User: The target is the FLYWCH-type domain-containing protein from Nosema granulosis.

Target sequence: MNEEQKIIWVQSSKKKKNCIYNRYIYRLTRVKHNREIYRCHTKTCKGRIHIFDGKDVIPKHEHNHESLADSEITACKVREEIRSVSSTLPMTPTDIYIMCTEKLDQNEKATLGDSQNVARKET

Starting binder: NLEKEFKSSSKLYFILKKILKQTKSKKIKLIIEFIIEYFERYFKKYKHNKKFIKYFLKEKKKSLN

Predicted structure:
């Protein structure tokens, strides 16, 4: 059973409001009285949606590139979760690094190399 | 200790910038871009602190070698 496409909000600031819809990342470009206009985050793409009442999405233009993979969507969700937590709790940059990277698998953590040692050297 | 954190963050920041250039993983790129964005906002708060700017520039110079 397919679930209805959902809007995943990835920033809470009205000035930098982004979302993921149908596996694409959009940025808010214009606010009208009855809708918000979102354009694809990719600069060379003309993809565009209109969102009414914060929930009803109407696509207006196609994308010229591939959609996000599941892993990339998961990364965006993690980023937004941490942004939300960091707005209510004082967090150092090192804390942010650790939270962002702690759930990565071993192969992904290997790509982080020396940064892990730098982040953890203080005890 | 604010000074200790700023020094560590400056070192970590330039390592992350290097990884961002080298990685082929779109997932890792997205995560590191977020971390870098947060670090840059953090550094902005101290742009008038001469001691902290000196630490930051020292780490930047090391990253070019």
């Amino acid at each position: 059973m397919n679930e209805e496409q959902k809007i995943i909000w990835v920033q809470s600031s009205k000035k930098k409001k982004n979302c993921i819809y149908n596996r694409y990342i959009y940025r808010l470009t214009r606010v009208k009285h009855n809708r918000e206009i979102y354009r694809c985050h990719t600069k060379t793409c003309k993809g565009r949606i209109h969102i009414f009442d914060g929930k009803d999405v109407i696509p207006k233009h196609e994308h010229n590139h591939e959609s996000l993979a599941d892993s990339e969507i998961t990364a965006c969700k993690v980023r937004e979760e941490i942004r939300s937590v960091s707005s209510t709790l004082p967090m150092t940059p090192t804390d942010i690094y650790i939270m962002c990277t702690e759930k990565l698998d071993q192969n992904e953590k290997a790509t982080l190399g020396d940064s892990q040692n730098v982040a953890r050297k203080e005890t | 200790n604010l000074e200790k954190e700023f020094k560590s963050s400056s070192k970590l920041y330039f390592i992350l910038k290097k990884i961002l250039k080298q990685t082929k993983s779109k997932k890792i790129k997205l995560i590191i871009e977020f971390i870098i964005e947060y670090f840059e906002r953090y550094f902005k708060k101290y742009k008038h602190n001469k001691k902290f700017i000196k630490y930051f520039l020292k780490e930047k110079k090391k990253s070019l070698n």

Model: Every statement about binding here rests on computed assessments of predicted structures, with nothing measured.

User: What does Glu5Ala/Ile15Lys do to the binder?

Model: In the binder's first helix, Glu5 touches target Thr92 and Pro93 and hydrogen-bonds to Thr94, while Ile15 rests against target Ser115 and Val118. The variant is predicted to bind far more weakly, so the starting binder remains the working design. No reliable arrangement emerges. A charge beside nonpolar Val118 may be unwelcome, but the swaps' effects cannot be separated.

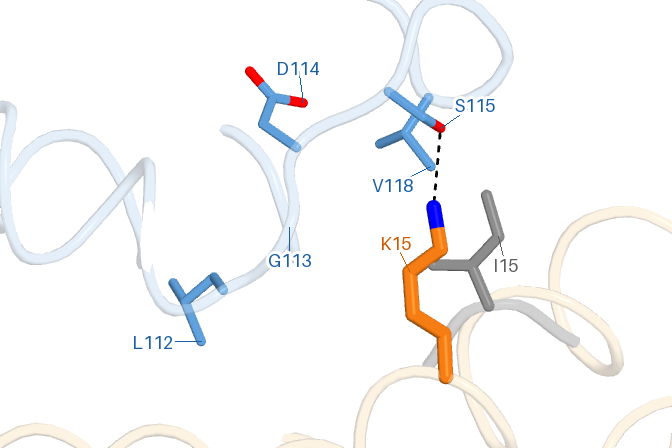
Ile15Lys near target Ser115 and Val118, with the old side chain gray, the new one orange and target residues blue. Only one of the repeated predictions is pictured each time, with dashes for its possible hydrogen bonds; the text follows the consensus of the predictions, so the two can differ.

User: And Ile35Val/Tyr42Val?

Model: In the second helix, Ile35 meets target Tyr97 and Cys100, and Tyr42 meets target Pro93. Predicted affinity falls sharply, leaving the binder's placement uncertain. The smaller valines may fail to reach these surfaces.

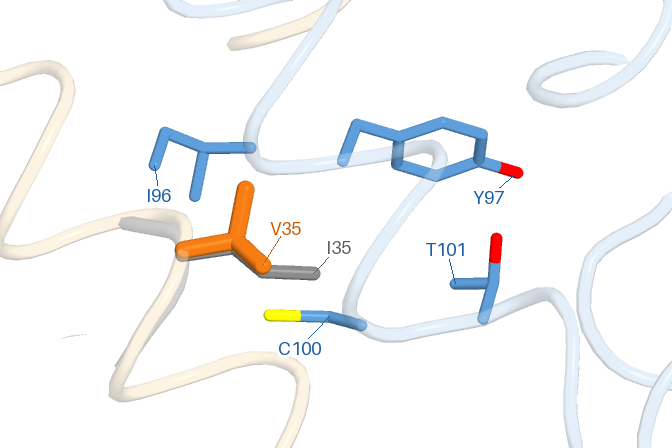
Ile35Val, overlaid on the earlier pose, near target Tyr97 and Cys100.

User: What about Lys4Leu/Leu12Tyr?

Model: In the first helix, Lys4 has no steady partner, while Leu12 lies against target Tyr97, Ser115 and Val118. Predicted binding hardly changes, and neither swap is kept. Tyr12 still touches Tyr97 and hydrogen-bonds to target Gln116, perhaps offsetting the lost packing.

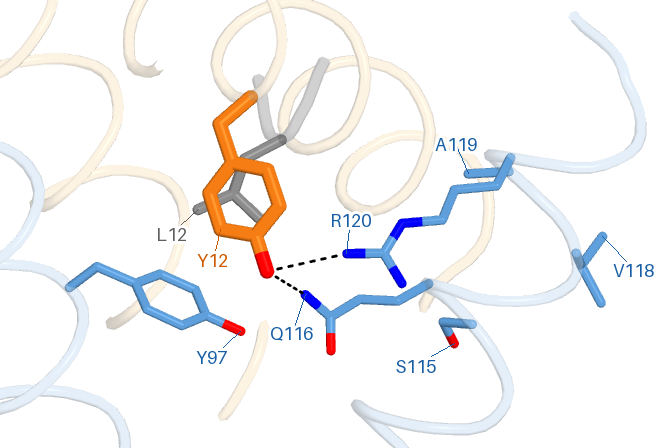
Leu12Tyr among target Tyr97, Ser115, Gln116 and Val118.

User: How does Lys27Glu/Ile31Val fare?

Model: In the second helix, Lys27 touches target Ser71 and forms a salt bridge with Glu108, and Ile31 contacts target Ala75 and Cys100. The modelled interaction gets weaker. Glu27 hydrogen-bonds to Ser71 but puts its negative charge near Glu108, while Val31 retains only Cys100. Repulsion and reduced packing could both contribute.

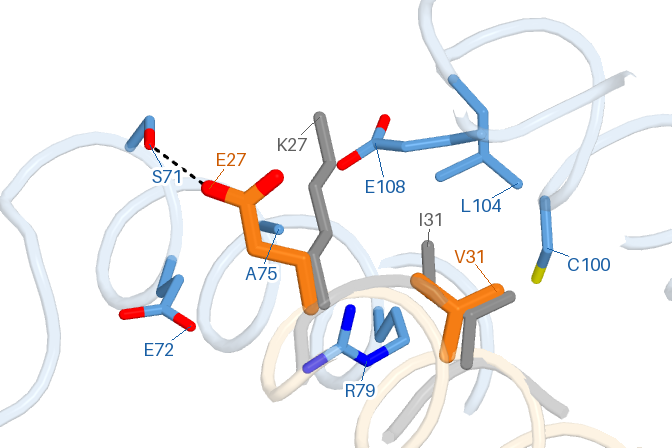
Lys27Glu/Ile31Val with target Ser71, Ala75, Cys100 and Glu108.

User: What happens with Glu5Val/Ile15Asn?

Model: Glu5 supplies the hydrogen bonds to target Thr94, and Ile15 the packing against target Ser115 and Val118. Predicted affinity holds about level, and the working design stays. Both new residues only graze the target, but binder Ser8 gains a hydrogen bond to target Glu122, which may compensate.

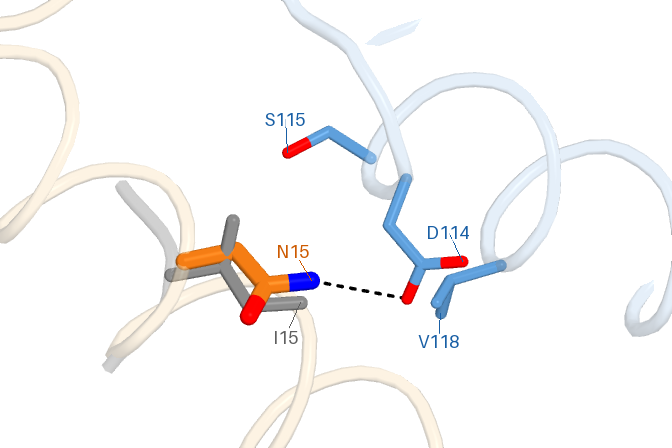
Ile15Asn beside target Asp114, Ser115 and Val118.

User: And Phe39Lys/Arg41Gly?

Model: In the second helix, Phe39 leans on target Pro93, and Arg41 sits near the similarly charged target Arg83. The pair is predicted to destabilize the complex greatly, with no dependable pose. Any relief from repulsion is probably outweighed by losing a nonpolar contact, by glycine loosening the helix, or both.

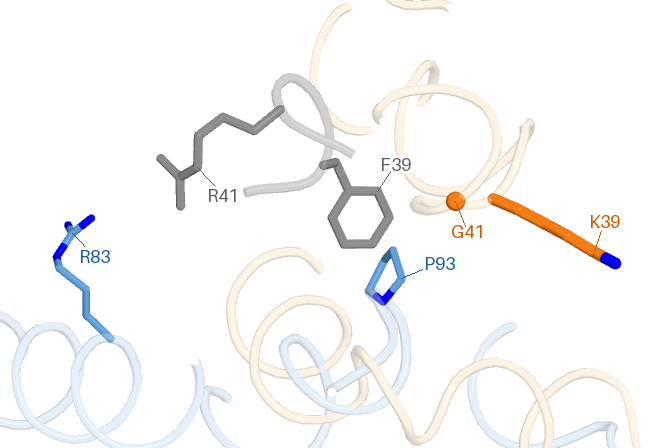
Phe39Lys/Arg41Gly, overlaid on the earlier pose, with target Arg83 and Pro93.

User: What comes of Leu30Asn/Ile35Tyr?

Model: Leu30 touches target Glu72 and hydrogen-bonds through its backbone to target Arg79. Ile35 sits against target Tyr97 and Cys100. The modelled interaction gets much weaker, and the new contacts are unresolved. Tyrosine may be too bulky here, and asparagine is a poor helix former.

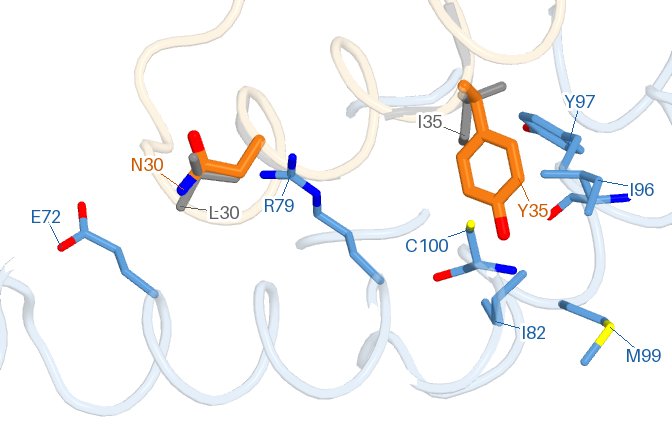
Leu30Asn/Ile35Tyr, overlaid on the earlier pose, near target Glu72, Arg79, Tyr97 and Cys100.

User: How about Ile15Val/Leu16Lys?

Model: Ile15 contacts target Ser115 and Val118, and its neighbor Leu16 contacts target Tyr97. These swaps are predicted to impair binding severely. The binder finds no convincing position, possibly because lysine brings a charge into hydrophobic packing.

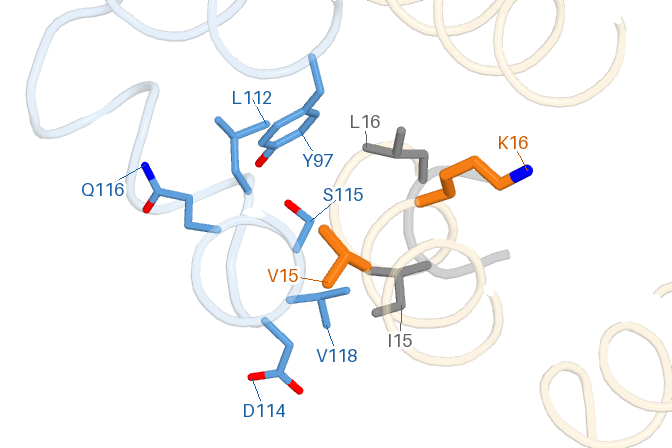
Ile15Val/Leu16Lys, overlaid on the earlier pose, near target Tyr97, Ser115 and Val118.

User: What does Ser8Leu/Glu37Thr do?

Model: Ser8, in the first helix, only brushes target Val118, and Glu37, in the second, brushes target Lys16 and Arg83. Predicted affinity falls steeply, and no trustworthy pose remains. Such faint original contacts do not explain the loss.

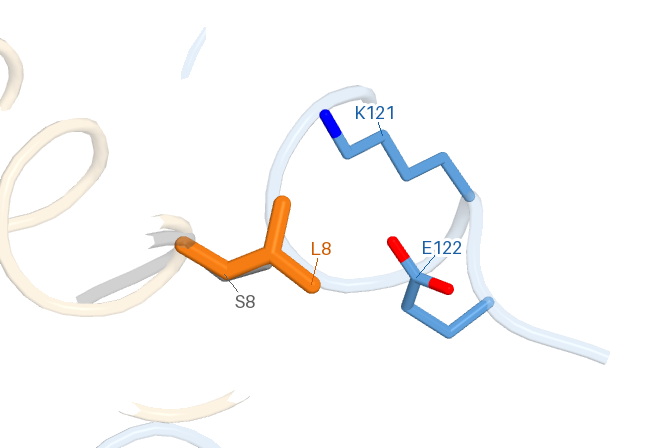
Ser8Leu, overlaid on the earlier pose, near target Lys121 and Glu122.

User: And Ile32Leu/Tyr38Phe?

Model: In the second helix, Ile32 grazes target Leu112. Tyr38 touches target Pro93 and Ile96 and hydrogen-bonds to the Met91 backbone. This variant is predicted to bind more tightly and becomes the working design. Leu32 still just grazes Leu112, while Phe38 nestles against Met91, Pro93 and Ile96. That nonpolar patch may prefer a ring without a hydroxyl, though Leu32 could also contribute.

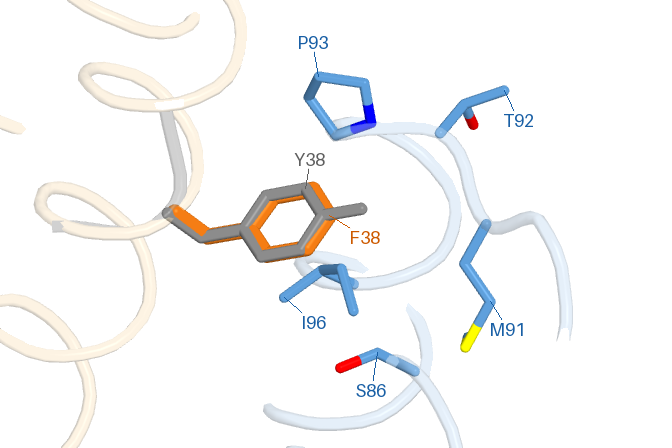
Tyr38Phe with target Met91, Pro93 and Ile96.

User: What about Ser8Lys/Phe34Leu?

Model: Ser8 now lightly touches target Thr94, and Phe34, in the second helix, spans target Arg79, Ile82, Arg83 and Cys100. The modelled interaction gets stronger, so both swaps carry forward. Lys8 makes little contact, and Leu34 settles against target Val78 and Arg79. Binder Lys26 and Glu37 gain salt bridges to target Glu72 and Arg79, respectively, although binder Leu30 loses its hydrogen bond. The smaller leucine may let the helix seat differently.

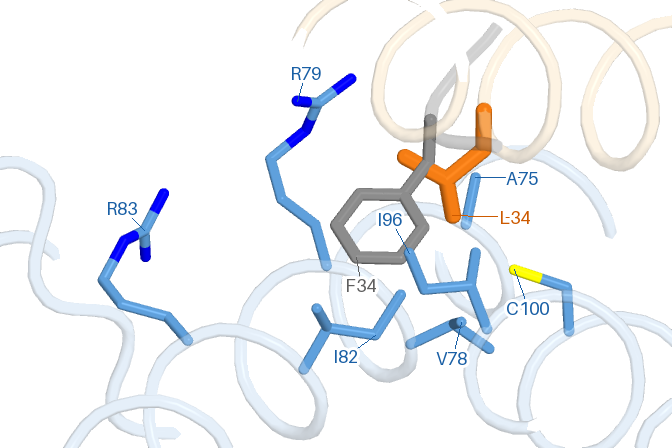
Phe34Leu among target Val78, Arg79, Ile82 and Cys100.

User: How does Ile19Val/Leu34Phe compare?

Model: Ile19, in the first helix, touches target Leu112, and Leu34 touches target Val78 and Arg79. Predicted binding is about the same, so neither swap stays. Val19 shifts to target Ser115 and Gln116, and Phe34 recovers its former partners, but both recent salt bridges disappear. Gains and losses may cancel.

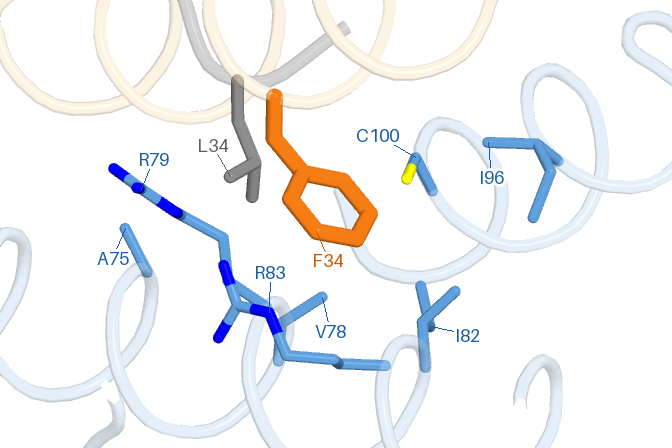
Leu34Phe among target Val78, Arg79, Ile82 and Arg83.

User: And Phe39Leu/Tyr42Phe?

Model: Both original rings rest on target Pro93. The modelled interaction is essentially unchanged, and the working design stands. Both replacements keep that contact, suggesting that other sizable nonpolar side chains can serve here.

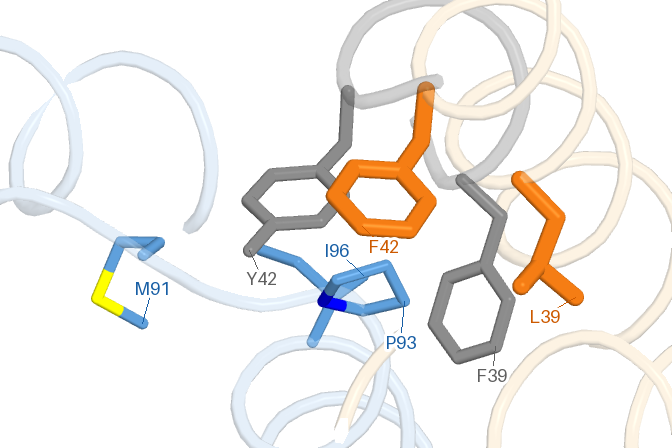
Phe39Leu/Tyr42Phe near target Met91, Pro93 and Ile96.

User: What happens with Glu5Lys/Leu34Tyr?

Model: Glu5 hydrogen-bonds to target Thr94, while Leu34 lies against target Val78 and Arg79. The variant is predicted to bind much more weakly, with no clear docking arrangement. Lysine's side chain cannot accept hydrogen bonds as glutamate's does, and tyrosine's hydroxyl may be hard to bury. Either could be responsible.

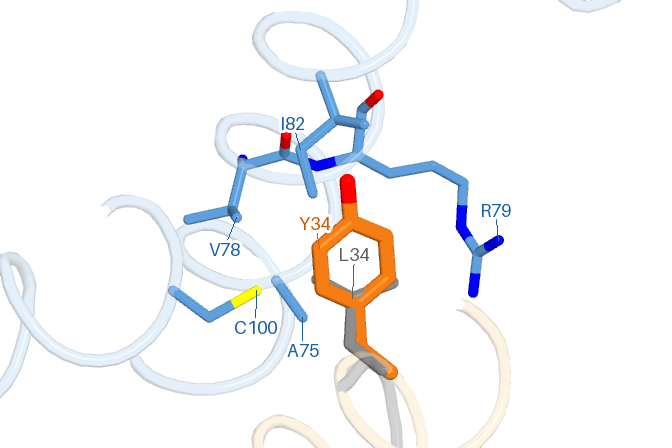
Leu34Tyr, overlaid on the earlier pose, near target Val78, Arg79 and Ile82.

User: How about Ser9Tyr/Lys27Glu?

Model: Ser9, in the first helix, abuts target Pro93. Lys27 touches target Ser71 and Thr74 and pairs with Glu108. Predicted affinity falls a long way, and the new contacts cannot be read reliably. Tyrosine may crowd Pro93, while glutamate probably repels Glu108 again.

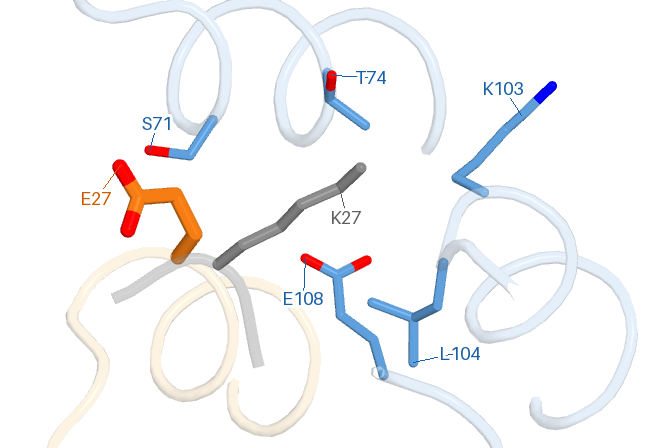
Lys27Glu, overlaid on the earlier pose, near target Ser71, Thr74 and Glu108.

User: What does Ile19Leu/Leu34Phe do?

Model: Ile19 meets target Leu112, and Leu34 meets target Val78 and Arg79. The combination is predicted to impair binding. Leu19 keeps Leu112 and Phe34 regains its broader footprint, but binder Leu30 and Phe38 lose touch with target Ser71 and Ile82, respectively. Since Phe34 is tolerated alongside Val19, the difference may lie in side-chain shape at binder position 19.

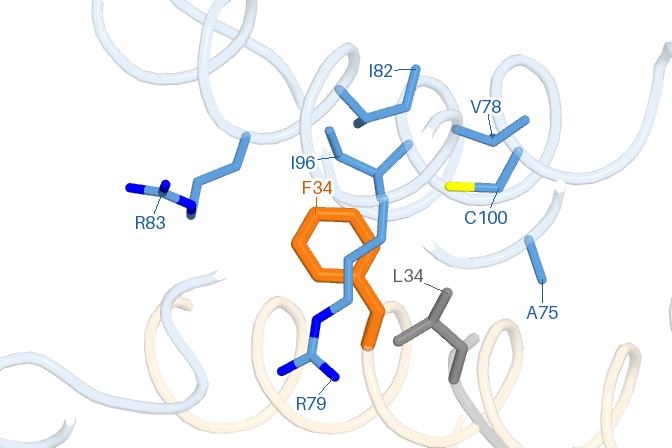
Leu34Phe with target Arg79, Ile82, Arg83 and Cys100.

User: And Lys24Ser/Glu33Pro?

Model: Neither Lys24, in the binder's loop, nor Glu33, in its second helix, steadily contacts the target. The swaps are predicted to stabilize the complex and join the working design. Neither new residue has a steady partner either. Elsewhere, binder Lys4 and Lys11 reach target Thr123 and Val118, binder Lys8 hydrogen-bonds to the target's Lys121 backbone, and binder Lys26 loses its salt bridge. Proline might bend the helix, but the contacts do not explain the result, since the same gains appear with Ile19Leu/Leu34Phe.

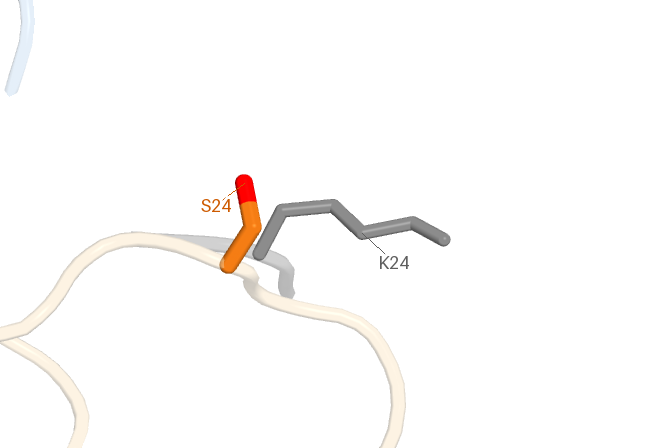
Lys24Ser, with no target residue close enough to be drawn.

User: Which design comes out best overall?

Model: The one carrying Ser8Lys/Lys24Ser/Ile32Leu/Glu33Pro/Phe34Leu/Tyr38Phe. It is predicted to bind far more tightly than the start, with a confidently modelled interface.

Its sequence: NLEKEFKKSSKLYFILKKILKQTSSKKIKLILPLIIEFFERYFKKYKHNKKFIKYFLKEKKKSLN

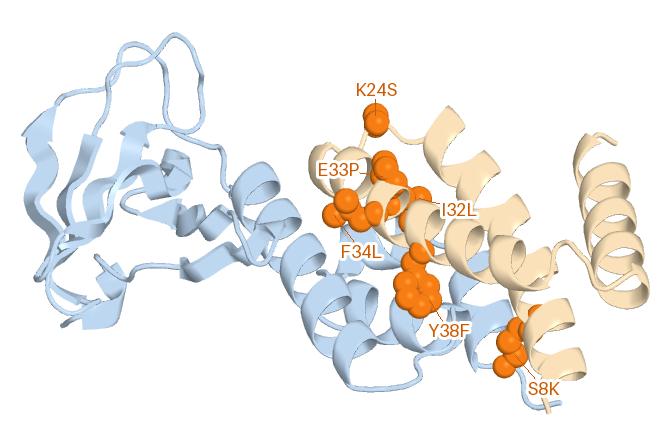
The final complex, with the target pale blue, the binder pale orange and side chains that differ from the start as orange spheres.

User: What does this target want from a binder?

Model: The predictions favor nonpolar side chains from both helices. Binder Phe38, Phe39 and Tyr42 gather around target Pro93, with leucine at 39 and phenylalanine at 42 also tolerated. Binder Leu12, Leu16 and Ile35 cover target Tyr97, binder Ile31 and Leu34 meet target Val78, and binder Ile19 reaches target Leu112.

Around that core, they favor a positive side chain at binder position 27, facing target Glu108. Binder Glu5 and Lys8 add hydrogen bonds, although Glu5 and Ile15 can give way together to valine and asparagine.

Because the swaps come in pairs, individual preferences remain inferences. The predictions argue against lysine at binder positions 5, 15, 16 or 39, glutamate at 27, tyrosine at 9, 34 or 35, and shrinking both 35 and 42 to valine.